The target was a bacterial acylphosphatase.

Target sequence: MVLFRAHVLVSGRVQGVFFRESTRRCAEALGLSGFVRNLPDGRVEALFSGEEGAVHRALDFVRRGPPGAQVTDVHVDLNPPRADADEGSTEFRIQSAPHC

Starting nanobody, numbered sequentially along the chain: DVQLVESGGGLVQPGGSLRLSCAASGFTFSETTMGWFRQAPGKEREFIGAISGNGIALYYAISERGRFTISRDNSKNTLYLQMNSLRPEDTAVYYCAATRKDKMYVARPEYYAYWGQGTLVTVSS

Every structure and effect reported here came from computational prediction, and none was measured.

The first mutant carried S52->G in CDR2, where the serine had only grazed target R63. Its predicted binding was far weaker than that of the starting design, which served as the reference until bettered. The glycine variant could not be placed on the target with confidence. So faint a contact hardly explained the loss; more likely, the serine helped hold the loop in shape.

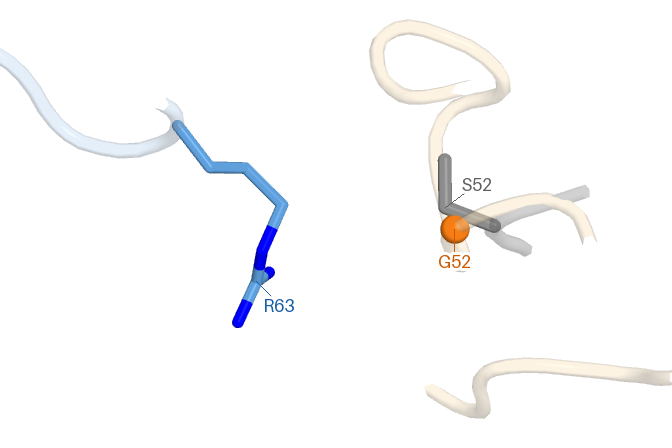
S52->G beside target R63, with the old side chain in gray, the new one in orange and the target in blue. These views use one predicted model apiece and draw its polar contacts as dashes; the description keeps to bonds found in a majority of the models.

A57->I enlarged a CDR2 residue that rested against target R63. The replacement appeared to impair predicted binding. Isoleucine reached target V74 as well as R63, and binder Y59 gained target L78, but binder I56 lost target T72 and binder Y105 lost target G53. The added bulk may have shifted how the nanobody sat.

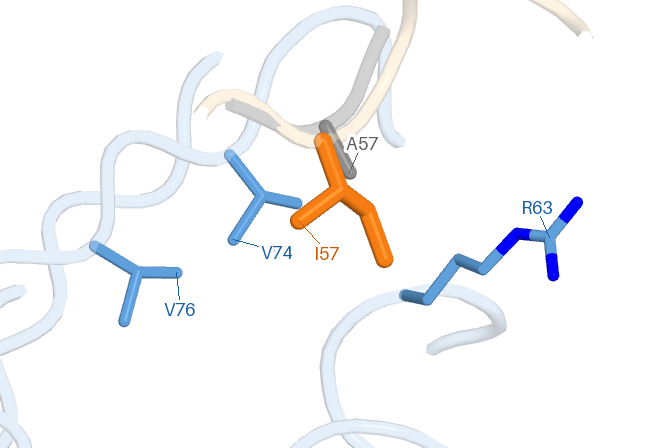
A57->I with target R63, V74 and V76.

L58->W changed a CDR2 residue whose backbone was hydrogen-bonded to that of V74 and V76 in a target strand. Carrying it, the nanobody was predicted to be a far weaker binder than the reference. No reliable bound arrangement emerged, suggesting that the large indole was hard to accommodate beside the paired backbones.

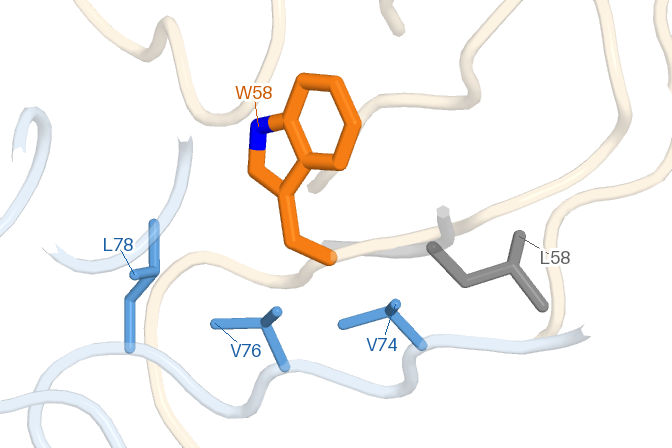
L58->W laid onto the reference pose, with target V74, V76 and L78.

R108->K altered the CDR3 arginine that formed a salt bridge with E52 on a target helix. The prediction classed it as affinity-reducing. Lysine kept the bridge and lay against E52, which also gained a hydrogen bond from binder Y111, so the contacts did not explain the decline. Arginine's broader charged group may have suited the carboxylate better.

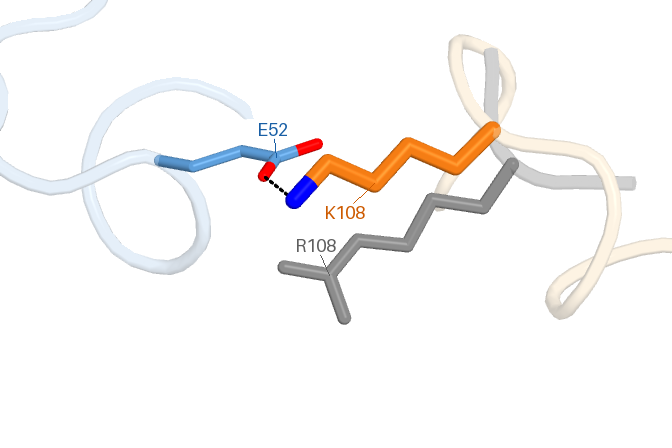
R108->K with target E52.

R108->Y put a neutral aromatic residue in place of the same partner of target E52. This mutant's computed binding was far weaker than the reference's. Tyrosine touched E52 and hydrogen-bonded to it, but the salt bridge was gone. Taken with lysine, this suggested that positive charge mattered here and that arginine presented it better.

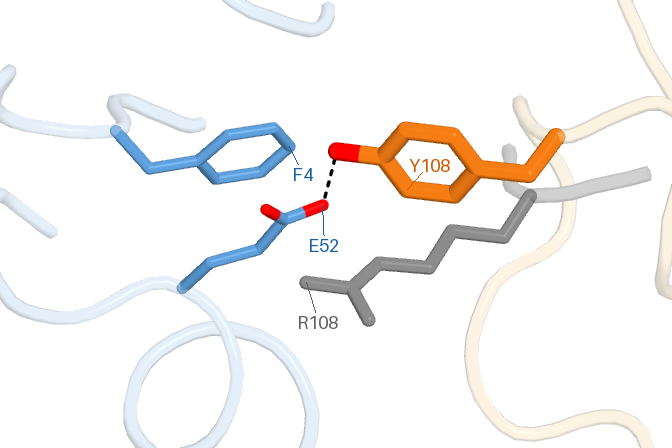
R108->Y with target F4 and E52.

N54->D/A57->I combined replacements in CDR2, where N54 had no lasting target contact and A57 lay against target R63. The pair appeared to improve predicted binding, and the mutant became the reference. D54 formed a salt bridge with R63, I57 contacted target R63 and V74, and binder I56 also settled against R63. Since A57->I alone had been unfavorable, the gain pointed to the aspartate, perhaps because it held the arginine against both isoleucines. Whether D54 needed I57 was not tested.

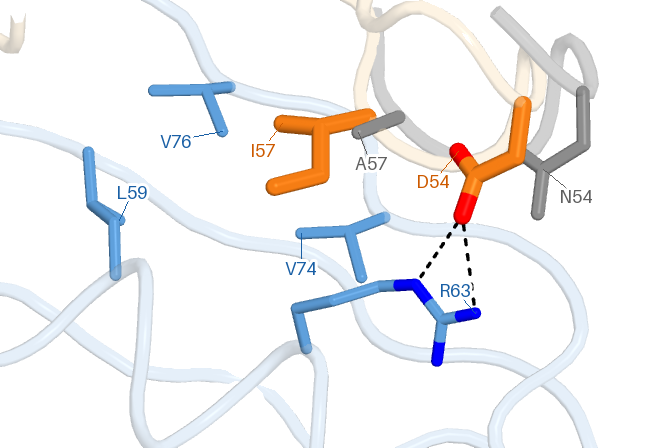
N54->D/A57->I with target L59, R63, V74 and V76.

I56->T shrank a CDR2 side chain that touched target R63, T72 and D73 while its backbone paired with target V74. With threonine, the nanobody was expected to bind more weakly than the reference. The backbone bond survived, but the packing disappeared, and binder Y59 lost target L59. A small polar group probably covered this surface less well.

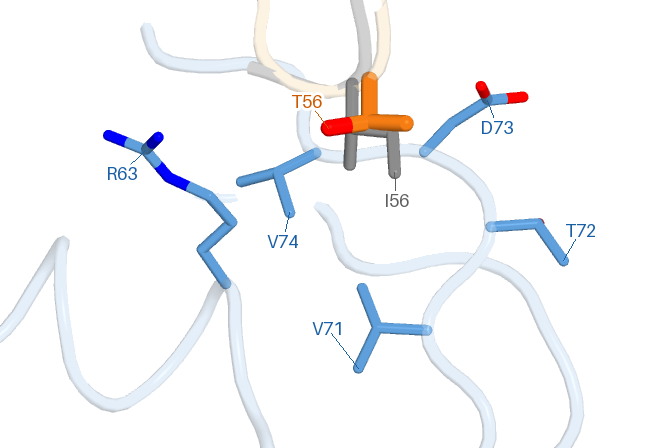
I56->T with target R63 and V71 through V74.

T99->L changed a CDR3 residue that made no persistent contact with the target. It was predicted to be affinity-enhancing and was carried forward in the reference. Leucine made no such contact either, while binder I56 slipped from target T72 and binder Y59 from target L59. The interface did not account for the gain, though better internal support for CDR3 was one possibility.

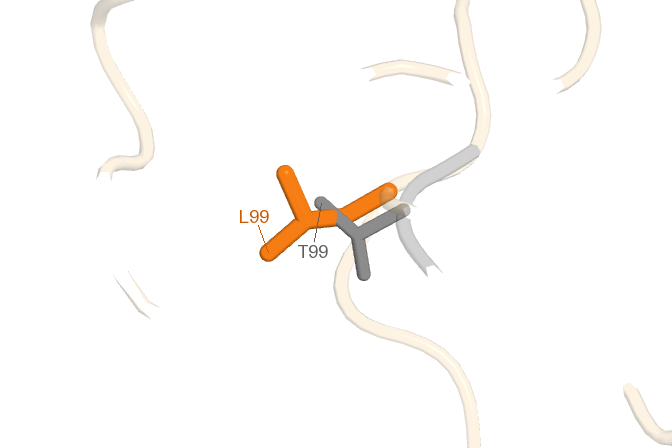
T99->L, with no target residue near enough to be drawn.

A107->I enlarged a CDR3 alanine that just brushed target L78. Modelled binding for this mutant was weaker than that of the reference. Isoleucine reached target F4, and binder Y59 regained target L59. The extra contact thus brought no net benefit, possibly because a branched side chain strained the loop.

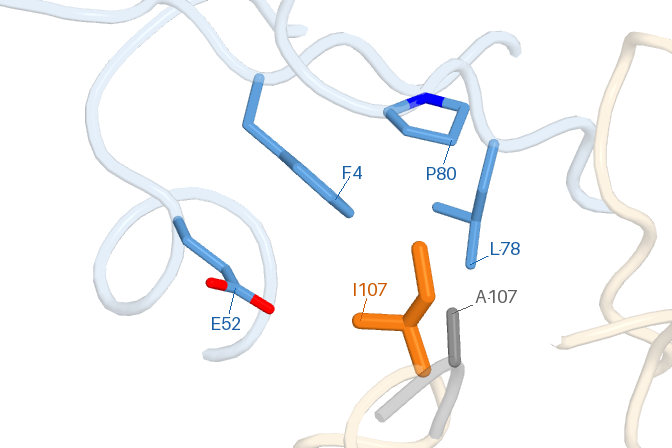
A107->I with target F4, E52, L78 and P80.

S52->G was then made in the reference containing D54, I57 and L99, where the serine still only skimmed target R63. It appeared to impair predicted binding severely. Once more the complex could not be modelled with confidence. The same result in both backgrounds supported a structural role for the serine, with glycine perhaps leaving CDR2 too flexible.

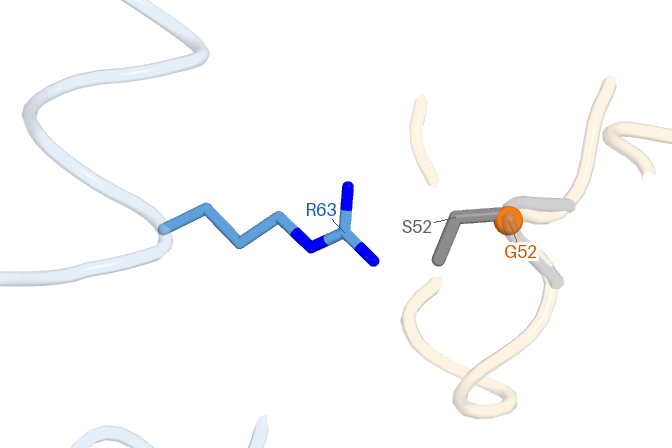
S52->G laid onto the reference pose, beside target R63.

L58->K introduced a positive charge where the leucine's backbone paired with target V74 and V76. Carrying lysine, the nanobody was predicted to be a stronger binder, and it became the reference. The backbone bonds remained, and the side chain added a salt bridge to target D73. A slender, flexible chain apparently could reach that acid without disturbing the pairing.

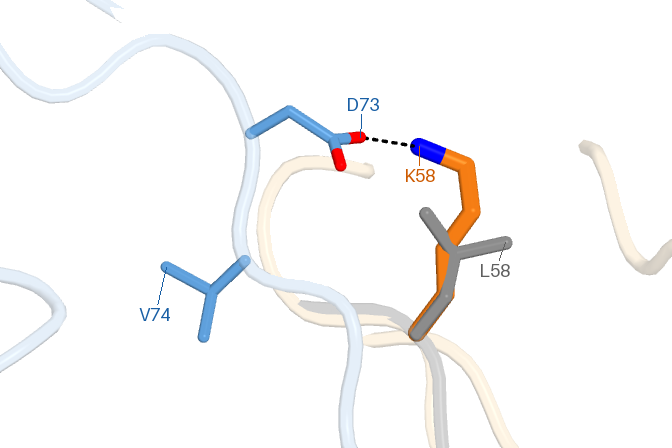
L58->K with target D73 and V74.

K58->W replaced that lysine, with its bridge to target D73 and backbone bonds to target V74 and V76. The computed effect was strongly affinity-reducing. Tryptophan kept the backbone bonds and leaned on target H75, but gave up the bridge. Because it had also fared badly against leucine, its bulk was probably a liability beyond the lost charge.

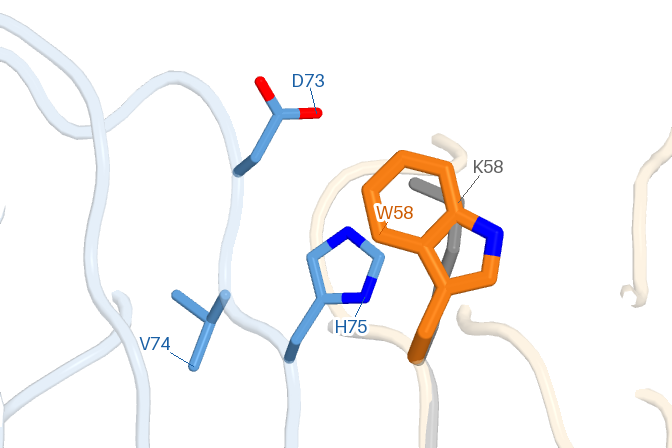
K58->W with target D73, V74 and H75.

I56->H/K58->N changed both the isoleucine, which in this reference lay against target R63, T72 and D73, and the lysine bridged to D73. The double mutant's predicted binding was far weaker than the reference's. Histidine touched R63 and T72 and hydrogen-bonded to the T72 backbone, but lost D73. Asparagine offered D73 a hydrogen bond in place of the salt bridge. Backbone pairing persisted at both positions, so the side chains were the likely cause, although their shares could not be separated.

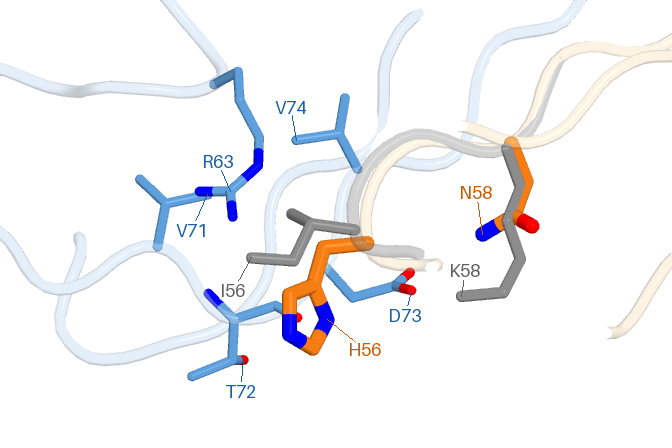
I56->H/K58->N with target R63 and V71 through V74.

I56->D placed a short acid where isoleucine had covered target R63, T72 and D73. It appeared to impair modelled binding greatly. Only the backbone bond to target V74 remained at that position, and binder framework residue R65 lost both its packing and its salt bridge with target D77. As with threonine, lost nonpolar contact was a likely cost, perhaps compounded by repulsion from D73.

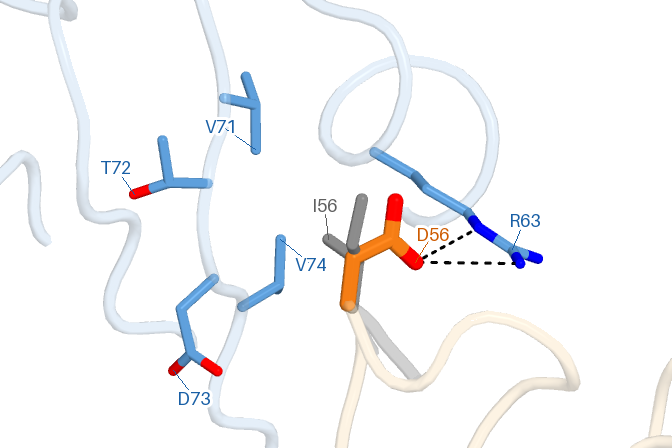
I56->D with target R63 and V71 through V74.

K103->S/M104->S shortened neighboring CDR3 residues. K103 had no steady partner, while M104 rested on G53 and H56 of a target helix and made a backbone hydrogen bond to H56. With both serines, the nanobody was expected to bind about as well as the reference, which was retained. S103 stayed free of the target, and S104 kept the bond and contact with H56 while losing G53. Neither long side chain seemed essential.

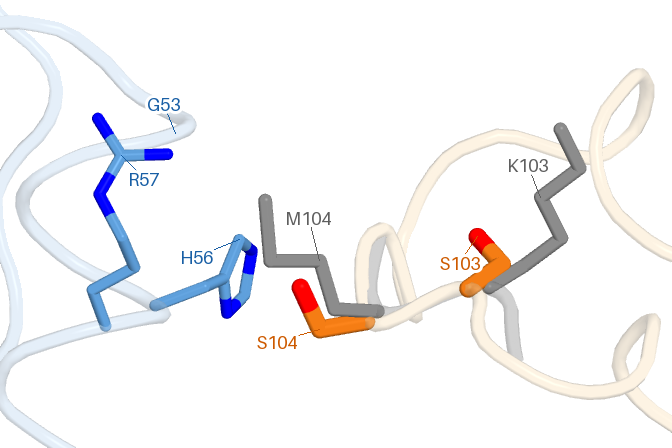
K103->S/M104->S with target G53, H56 and R57.

I56->E/I57->V altered the adjacent CDR2 isoleucines, the first touching target R63, T72 and D73 and the second target R63 and V74. The pair was predicted to be sharply affinity-reducing. Glutamate kept the backbone bond to V74 and formed a salt bridge with R63, but lost the packing, whereas valine kept both partners. The other replacements at 56 made glutamate the likelier cause, though this mutant did not isolate it.

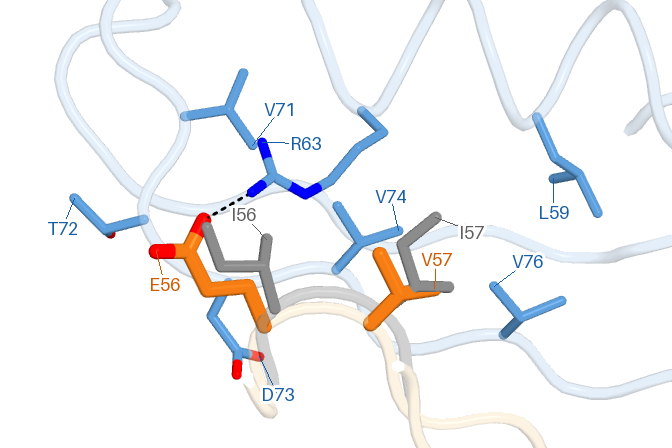
I56->E/I57->V with target residues including R63, T72, D73 and V74.

I57->V/Y59->R trimmed the isoleucine beside target R63 and V74 and replaced the CDR2 tyrosine lying on target V76 and L78. This mutant's computed binding was weaker than that of the reference. All those contacts remained, and arginine also reached target L59, leaving no obvious explanation. A charge may have been unwelcome among these nonpolar residues, but the smaller valine could also have contributed.

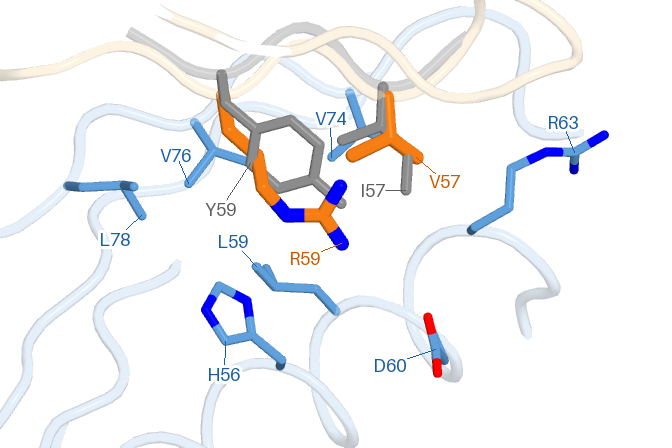
I57->V/Y59->R with target residues including L59, R63, V74, V76 and L78.

Y59->H changed only the tyrosine over target V76 and L78. It appeared to impair predicted binding. Histidine touched both residues, while binder R65 lost its packing against target D77. In keeping with the arginine mutant, this patch seemed to prefer tyrosine's larger, more hydrophobic ring.

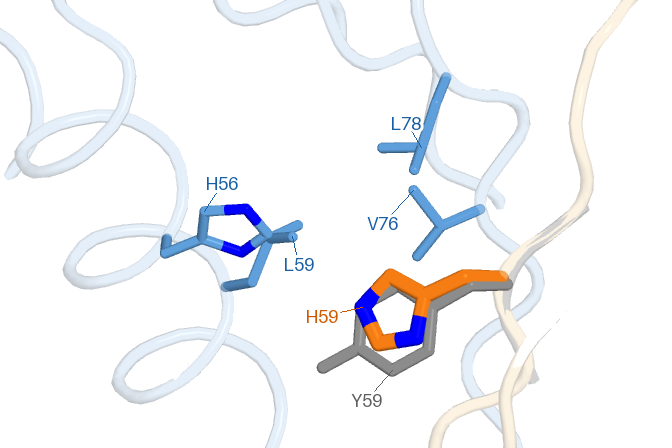
Y59->H with target H56, L59, V76 and L78.

The best design overall carried N54->D/A57->I/L58->K/T99->L. It was predicted to bind far better than the starting nanobody, and its interface was modelled with confidence.

Final sequence: DVQLVESGGGLVQPGGSLRLSCAASGFTFSETTMGWFRQAPGKEREFIGAISGDGIIKYYAISERGRFTISRDNSKNTLYLQMNSLRPEDTAVYYCAALRKDKMYVARPEYYAYWGQGTLVTVSS

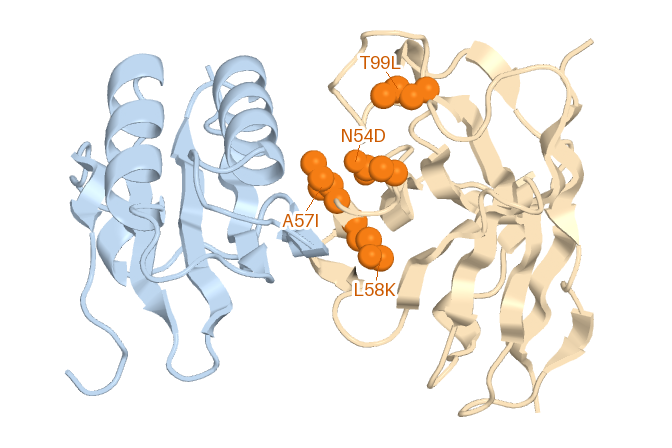
The final complex, with the target in pale blue, the binder in pale orange and the side chains of N54->D/A57->I/L58->K/T99->L as orange spheres.

The predictions favored a binder that paired its backbone with the target strand at V74, V76 and L78, using CDR2 positions 56 and 58 and framework residues Y60 and I62. The framework also placed F47 against target L78 and R65 in a salt bridge with target D77, although none of these framework residues was varied. Along the strand, the preferred binder side chains were a nonpolar isoleucine at 56 and a tyrosine at 59. Around them, the predictions favored matched charges: binder D54 with target R63, binder K58 with target D73, and binder R108, in preference to lysine, with target E52. Binder I57 was part of an improvement only alongside D54. Binder S52 and L99 were favored despite little or no target contact. Binder M104 and Y105 covered the target helix around G53 and H56, with serine tolerated at 103 and 104.

The predictions disfavored binders with glycine at 52, small polar or acidic residues at 56, tryptophan at 58, histidine at 59, isoleucine at 107 or tyrosine at 108. Added contact alone was a poor guide, since several mutants touched new target residues and were still predicted to bind more weakly.